Editing a nanobody against a 2Fe-2S ferredoxin-type domain

The target is a 2Fe-2S ferredoxin-type domain-containing protein from Marispirochaeta aestuarii, possibly just one domain of it: MARLTVQPENRSYPLSATVSLLNTLLRNSHPIQHKCGGKTQCGTCRIRILEGSRFLNPVGENELNRLGQENLAAGLRLACQTFAYGDVSIEIPKD

The starting nanobody, numbered sequentially along its chain: QVQLQESGGGLVQAGGSLRLSCAASGRTSSVNDMGWFRKAPGKEREFVAAIRWRGGSIYYADSVKGRFAFSRDNAKNTVYLQMNSLKPEDTAVYYCVAIEYKYDYSDDNKAYFYWGQGTQVTVSS

Predicted complex (target, then binder):
């Protein structure tokens, strides 16, 4: 079973490849902003990929438009738009 | 709907090679990634290799990097996995997978996995 690890807390959760990282966090009661409910309109569900980026789904058009090239290059994704079929480590930016 | 047919598995001695093939049919235009997972006895299914269909980026699990080579034939909607320097720990059922991501306005986007029936690879010492 793939796992989602959140740093710096070092908390690890089971990760299903068909469940977004946002819903994985929410199902495990891990705090994360998600003002628009995963519709990519607000961009508040930001995460930074620390490990496992190769397992992620491609960036979609809405995600690219919301985050921009610079943020994507820095490893940011929207948790509501992100799926993984292998182990992933993230942090949730405070900014 | 995507249908996948694997072939190329078999028995081989350690250090040997095998080439797996997977032909895709059906609604293949919606597929984002194609690749291979494997399931060994007593272990969970694990990622082996995949290609991001648009752009052609290829990704490998660390355990096979440098030994396995992934390729594709776009005209045949077919992917191949050349497995070299095989080790007993590579023994598993190898599954072809096609992955479709649906980016809609729901609360969570959808990921759909279409699996082949699997092909056995056995590496004897």
């Amino acid at each position: 079973m793939a796992r989602l690890t959140v740093q710096p807390e070092n908390r690890s959760y089971p990760l299903s490849a068909t469940v977004s990282l946002l819903n994985t966090l929410l199902r495990n009661s891990h705090p994360i902003q998600h003002k628009c409910g995963g519709k990519t309109q607000c961009g508040t569900c930001r995460i930074r990929i620390l490990e496992g980026s190769r397992f992620l789904n491609p960036v979609g058009e809405n995600e690219l438009n919301r985050l921009g090239q610079e943020n994507l290059a820095a490893g940011l994704r929207l948790a509501c738009q992100t799926f993984a079929y292998g182990d992933v480590s993230i942090e949730i930016p405070k900014d | 709907q995507v249908q996948l047919q694997e072939s190329g598995g078999g028995l081989v001695q350690a250090g040997g090679s095998l080439r797996l093939s997977c032909a895709a049919s059906g609604r293949t235009s919606s597929v984002n990634d194609m690749g291979w997972f494997r399931k060994a006895p007593g272990k969970e299914r694990e990622f082996v290799a995949a290609i991001r269909w648009r752009g052609g980026s290829i990704y490998y699990a660390d355990s096979v990097k440098g030994r396995f080579a992934f390729s594709r034939d776009n005209a045949k909607n077919t992917v191949y996995l050349q497995m070299n320097s095989l080790k007993p720990e590579d023994t598993a059922v190898y599954y072809c997978v096609a992955i479709e991501y649906k980016y809609d306005y729901s609360d969570d986007n959808k990921a759909y996995f279409y699996w082949g029936q699997g092909t056995q690879v056995t590496v004897s010492s």

All structures and binding changes here are computer predictions, and none is a lab measurement.

The first mutant is R52I+S106D+F113G. The binder's Arg52 hydrogen bonds to the backbone of target Leu56 and rests on Pro58, its Ser106 grazes target Gly37 and Lys39, and its Phe113 covers target Ala17, Thr18 and Tyr85. The mutant is a poorer predicted binder than the start, with no reliable placement on the target. Losing both a hydrogen bond donor and an aromatic ring could explain this, though the edits cannot be separated.

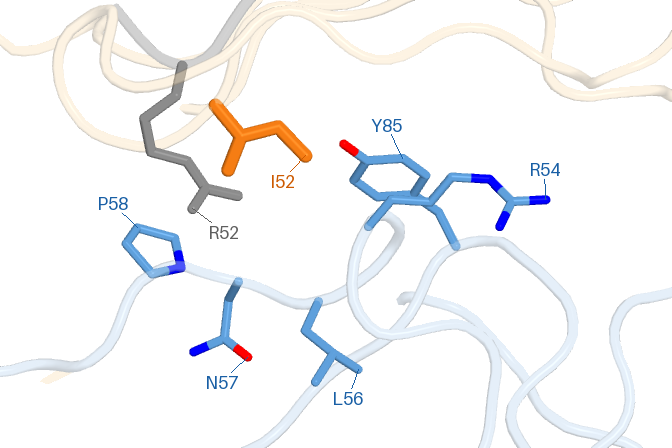
R52I near target Leu56 and Pro58, overlaid on the earlier pose, with the old side chain gray, the new one orange and target residues blue. Throughout, dashed lines are the polar contacts of just the one model drawn; only those that persist from model to model count as bonds in the text.

Y101P+D107V+F113L also changes the binder's Phe113, along with Tyr101, which lies against target Asn57, Pro58 and Phe83, and Asp107, which skims target Gly37 to Lys39. The predicted effect is negative, and the pose is uncertain. Proline may be too small and restrictive to replace a ring spanning that patch.

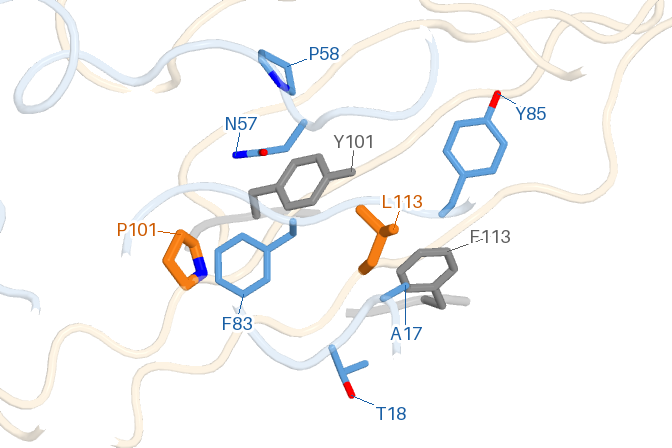
F113L and Y101P with target Thr18, Asn57, Pro58, Phe83 and Tyr85.

In D33S+Y59D+A111Y, the original Asp33 lightly touches target Tyr85, Tyr59 leans on target Arg54, and Ala111 meets target Phe83. This mutant is predicted to bind worse and has no dependable pose. Aspartate could in principle pair with the target's arginine, but the lost ring at 59 or added bulk at 111 may matter more.

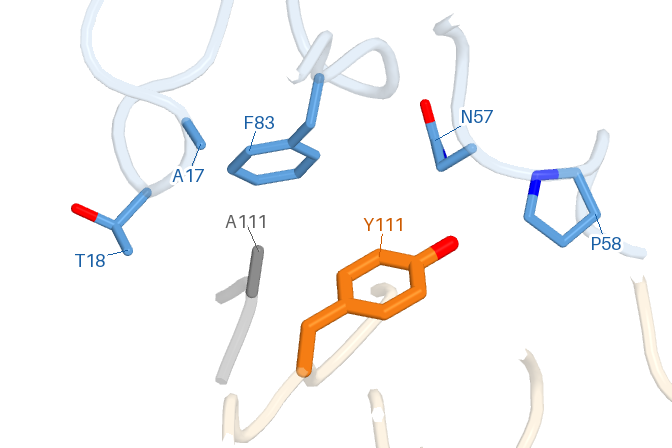
A111Y overlaid on the earlier pose, near target Thr18 and Phe83.

D107Y alone replaces the CDR3 aspartate at the fringe of target Gly37, Gly38 and Lys39. It is computed to be unfavorable, and the complex is not placed convincingly. Such faint original contacts do not explain the result.

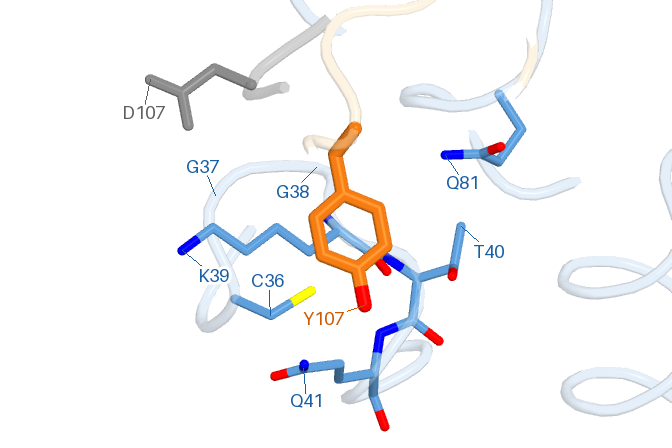
D107Y overlaid on the earlier pose, beside target Gly37, Gly38 and Lys39.

R52Y+A111D+F113L changes the binder's contacts with target Leu56 and Pro58 (Arg52), Phe83 (Ala111), and Ala17, Thr18 and Tyr85 (Phe113). Predicted binding is reduced, again without a trustworthy pose. One possible cost is putting a carboxylate against a nonpolar ring.

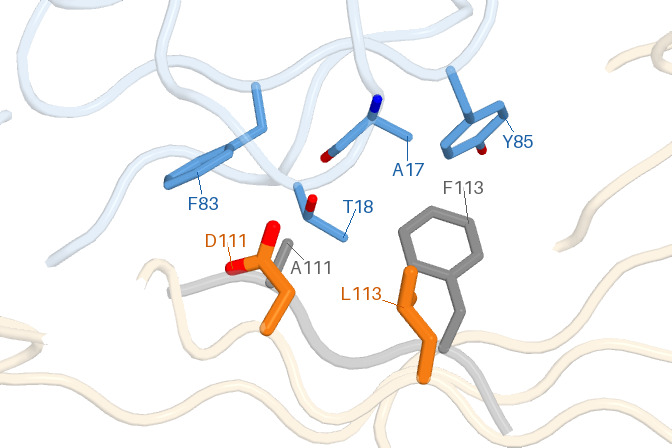
A111D and F113L overlaid on the earlier pose, with target Ala17, Thr18, Phe83 and Tyr85.

Y59K+Y101E+N109I replaces Tyr59, next to target Arg54; Tyr101, over target Asn57, Pro58 and Phe83; and Asn109, which hydrogen bonds to target Gln81 and touches Phe83. It is a poorer predicted binder whose position is unresolved. Plausibly the new charges are poor substitutes for rings, and isoleucine's side chain cannot hydrogen bond.

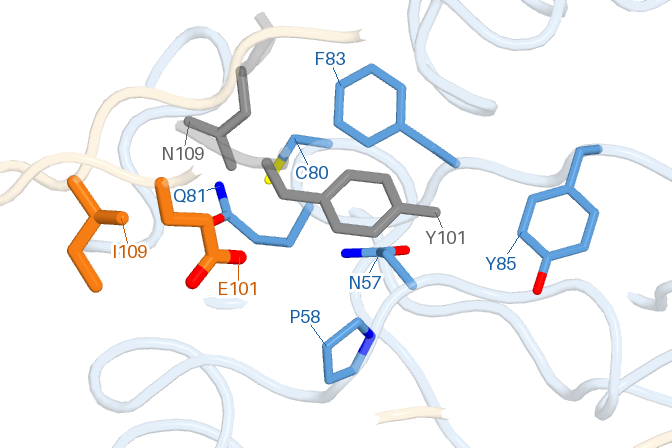
N109I and Y101E overlaid on the earlier pose, with target Pro58, Gln81 and Phe83.

Y59F removes just the hydroxyl from the CDR2 tyrosine lying against target Arg54. Predicted binding is greatly improved, and this becomes the working design. The nanobody settles differently, with Phe59 against target Phe55 and Tyr85. Binder Asp33 closes on target Tyr85, and binder Phe37 reaches target Ala17 and Thr18. In exchange, the binder loses Asp62's salt bridge to target Arg54, Asp108's hydrogen bond to target Asn23 and Phe113's contact with target Ala17. A fully nonpolar ring probably suits this aromatic patch, which would also fit the results with aspartate and lysine here.

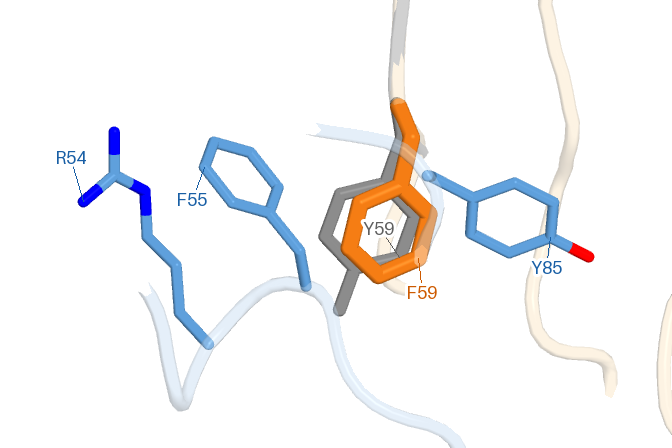
Y59F with target Arg54, Phe55 and Tyr85, the old binder overlaid on the new pose.

On that background comes D107Y+K110Y+A111P. Binder Asp107 now has no persistent partner, Lys110 hydrogen bonds to the backbone of target Gly38 and touches Lys39 and Phe83, and Ala111 meets target Phe83. The predicted effect is negative. Tyr107 finds no lasting contact, Tyr110 only brushes target Phe83, and Pro111 stays against it. As the binder moves, its Tyr101 gains target Pro58, but its Tyr105 leaves target Thr40 and Asn62. The new rings seem to offer little in return for the lost contacts.

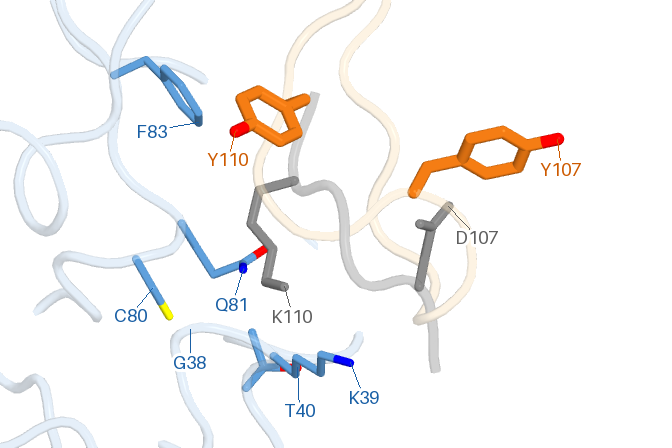
K110Y and D107Y with target Gly38, Lys39, Gln81 and Phe83.

S106G trims a CDR3 serine that only glances off target Gln41. The mutant is predicted to bind much worse, and no reliable pose emerges. So slight a contact does not account for that; glycine may make the loop too flexible.

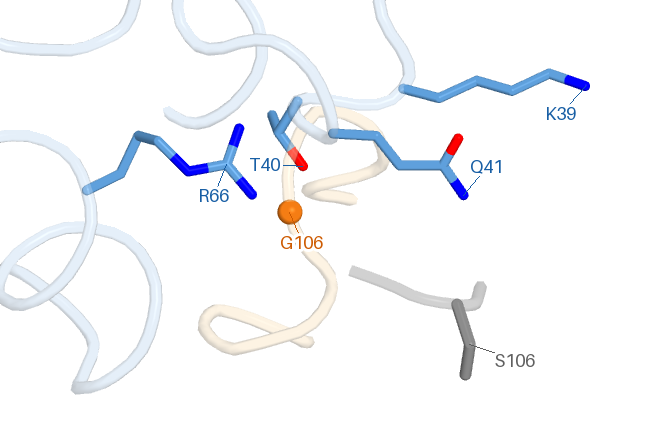
S106G overlaid on the earlier pose, near target Thr40 and Gln41.

D33I+R52Q+Y101L alters Asp33, now hydrogen bonded to target Tyr85; Arg52, still on target Leu56 and Pro58; and Tyr101, against target Asn57 and Phe83. Predicted binding is sharply reduced, leaving the placement uncertain. Isoleucine cannot keep the bond to the target's tyrosine, and the shorter glutamine may fall short of its backbone partner.

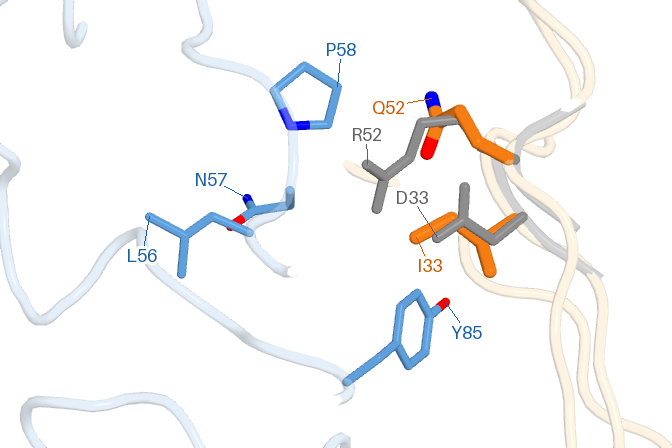
R52Q and D33I overlaid on the earlier pose, with target Leu56, Pro58 and Tyr85.

D33N+K110D+A111F changes the same Asp33, plus Lys110 at target Gly38, Lys39 and Phe83, and Ala111 at target Phe83. It is computed to be strongly unfavorable, with no credible docking. Aspartate cannot donate lysine's hydrogen bond and phenylalanine may crowd the site, but neither edit is isolated.

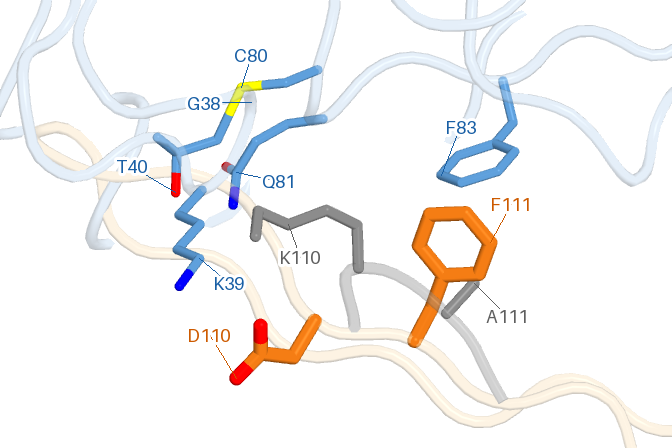
K110D and A111F overlaid on the earlier pose, with target Gly38, Lys39 and Phe83.

D108F replaces an aspartate that forms a salt bridge with target Lys39 in the working design. The result is a far poorer predicted binder with no well-defined pose. The likely cost is exchanging a charge partner for a greasy ring at a polar site.

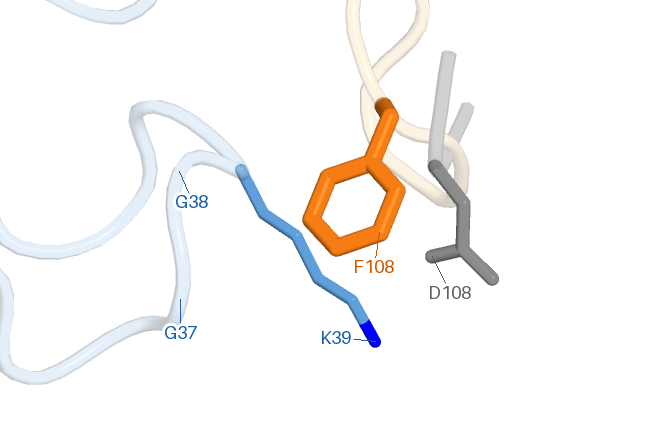
D108F beside target Gly37, Gly38 and Lys39.

I99L moves the branch point of a side chain resting on target Tyr85. The predicted effect is strongly negative. Leu99 still touches that tyrosine, but farther along CDR3, Tyr105 loses its hydrogen bond to target Asn62, and Lys110 releases target Gly38 and Lys39. Isoleucine's shape may help position the whole loop.

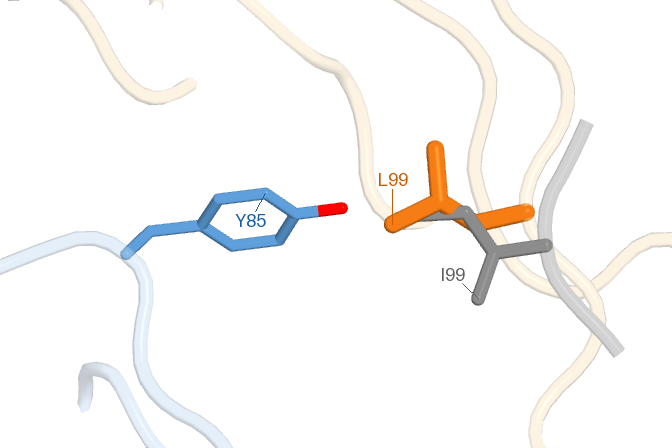
I99L next to target Tyr85.

Next is Y105S+D107Y+F113V. Binder Tyr105 contacts target Thr40, Gln41, Asn62 and Arg66 and hydrogen bonds to the Asn62 backbone, Asp107 has no regular partner, and Phe113 lies on target Thr18 and Phe83. This mutant is predicted to bind better and becomes the working design, keeping Y59F. In a readjusted pose, Ser105 just grazes target Asn62, Tyr107 lies against that residue and bonds through its own backbone to target Gln81, and Val113 keeps target Thr18.

Elsewhere, binder Asn32 gains target Pro58 and binder Glu44 engages target Met1, while binder Phe37 leaves target Ala17 and Thr18 and binder Tyr101 leaves target Phe83. D107Y appeared in two poorer predicted binders, so context seems to matter. Perhaps shrinking residue 105 frees room for the new ring, but no edit can be credited alone.

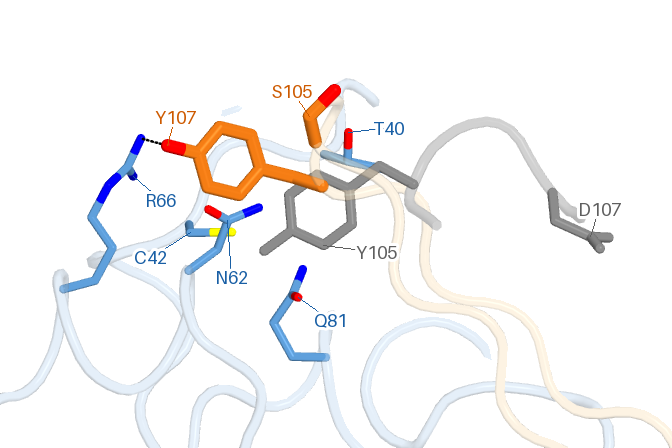
Y105S and D107Y with target Thr40, Asn62, Arg66 and Gln81, the old binder overlaid on the new pose.

R52H+Y107W+N109R replaces Arg52 at target Leu56 and Pro58, Tyr107 at target Asn62 and Gln81, and Asn109 at target Gln81 and Phe83. Predicted binding is much reduced, and the pose is unreliable. Histidine lacks arginine's reach, and the two larger side chains may not fit around the target's Gln81.

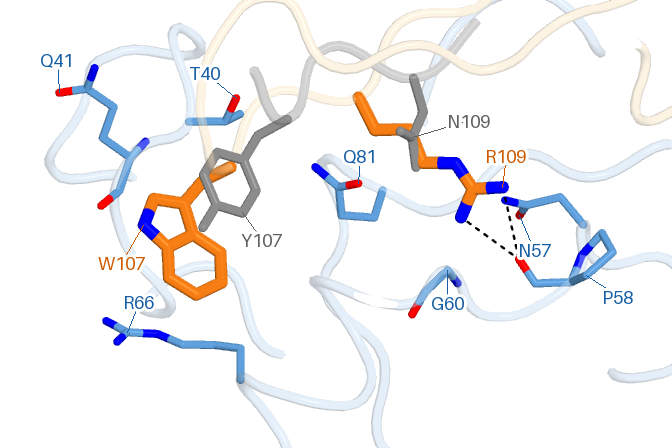
Y107W and N109R with target Thr40, Arg66 and Gln81.

A50V+Y107I+N109W changes Ala50, which sits against target Tyr85, and the same two CDR3 residues flanking target Gln81. It is computed to be highly unfavorable, without a convincing complex. Valine may crowd the target's tyrosine, while tryptophan is unlikely to reproduce the small amide's hydrogen bond.

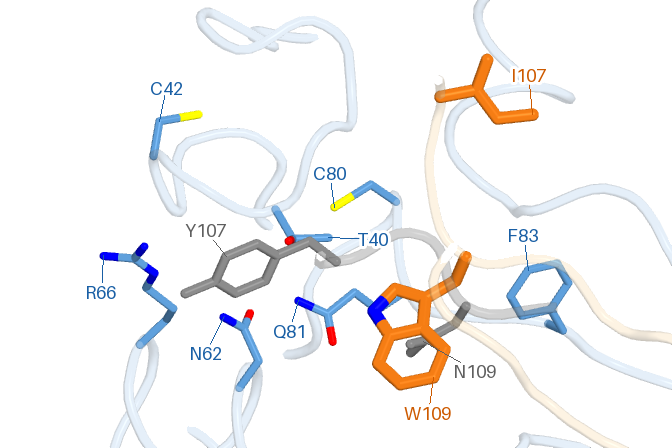
N109W and Y107I with target Asn62, Gln81 and Phe83.

V113P edits the binder residue touching target Thr18. The mutant is predicted to bind far worse. Pro113 retains the contact, and binder Tyr101, Tyr107 and Ala111 even gain target Phe83, Lys39 and Thr18, respectively. However, binder Asn32 loses target Pro58 and binder Glu44 loses target Met1. The local contacts do not explain the drop; proline may distort the base of CDR3.

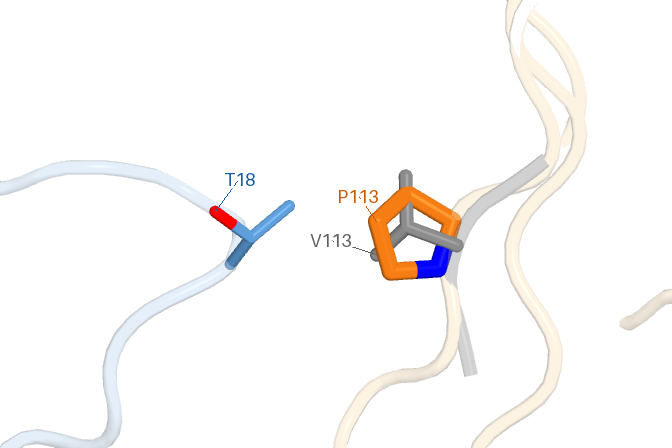
V113P at target Thr18, the old binder overlaid on the new pose.

Y107H+K110G+A111L replaces Tyr107 at target Asn62 and Gln81, Lys110, now only brushing target Phe83, and Ala111 against the same ring. It is a much poorer predicted binder. His107 has no stable partner, and Gly110 skims target Ala17 and Phe83. Leu111 spreads over target Ala17, Asn57, Phe83, Ala84 and Tyr85, with a backbone hydrogen bond to Ala17. The binder is displaced, however, and its Asn32, Phe47 and Tyr103 lose target Pro58, Tyr85 and Gly60, respectively. A richer contact at one spot may come at the expense of the overall fit.

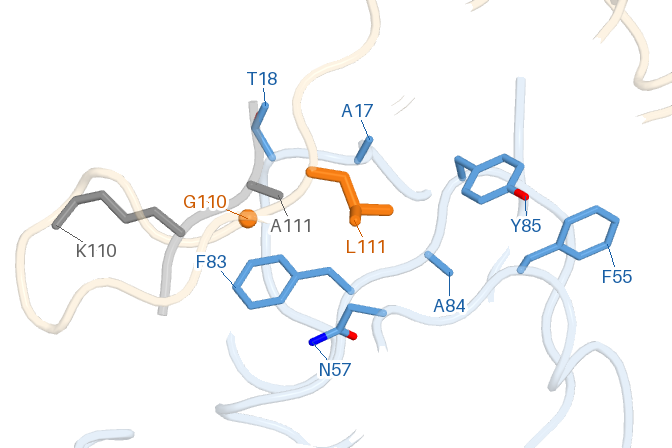
A111L and K110G with target Ala17, Asn57, Phe83 and Tyr85.

The best design overall is Y59F+Y105S+D107Y+F113V, a far better predicted binder than the start, with a confidently modelled interface: QVQLQESGGGLVQAGGSLRLSCAASGRTSSVNDMGWFRKAPGKEREFVAAIRWRGGSIFYADSVKGRFAFSRDNAKNTVYLQMNSLKPEDTAVYYCVAIEYKYDSSYDNKAYVYWGQGTQVTVSS

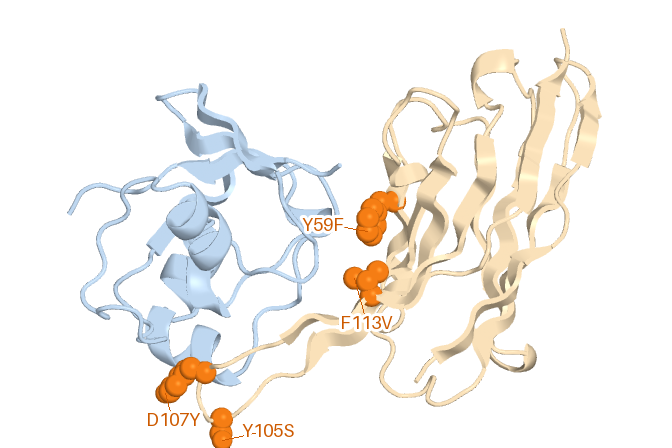
The final complex, with the target pale blue, the binder pale orange and the side chains that differ from the start as orange spheres.

The predictions favor a binder that surrounds target Tyr85 with nonpolar Phe37, Phe47, Ala50 and Ile99, plus a hydrogen bond from Asp33. They favor phenylalanine at binder position 59, the clearest single gain, although in the final pose it rests on target Arg54 again. Along the target's Leu56 to Gly60 loop, the favored design uses a long donor, Arg52, and the rings of Tyr101 and Tyr103. At target Asn62, Gln81 and Phe83 it uses aromatic Tyr107, the small amide Asn109 and compact Ala111, with Tyr107 favored only alongside Ser105 and Val113. Binder Val113 covers target Thr18, while Glu44 and Arg45 hold target Met1.

The predictions argue most directly against leucine at binder position 99, glycine at 106, phenylalanine at 108 and proline at 113, each tested alone. More tentatively, since these edits came in groups, they disfavor a charge at 59, anything larger than alanine at 111, and replacing Asp33, Arg52, Tyr101 or Asn109.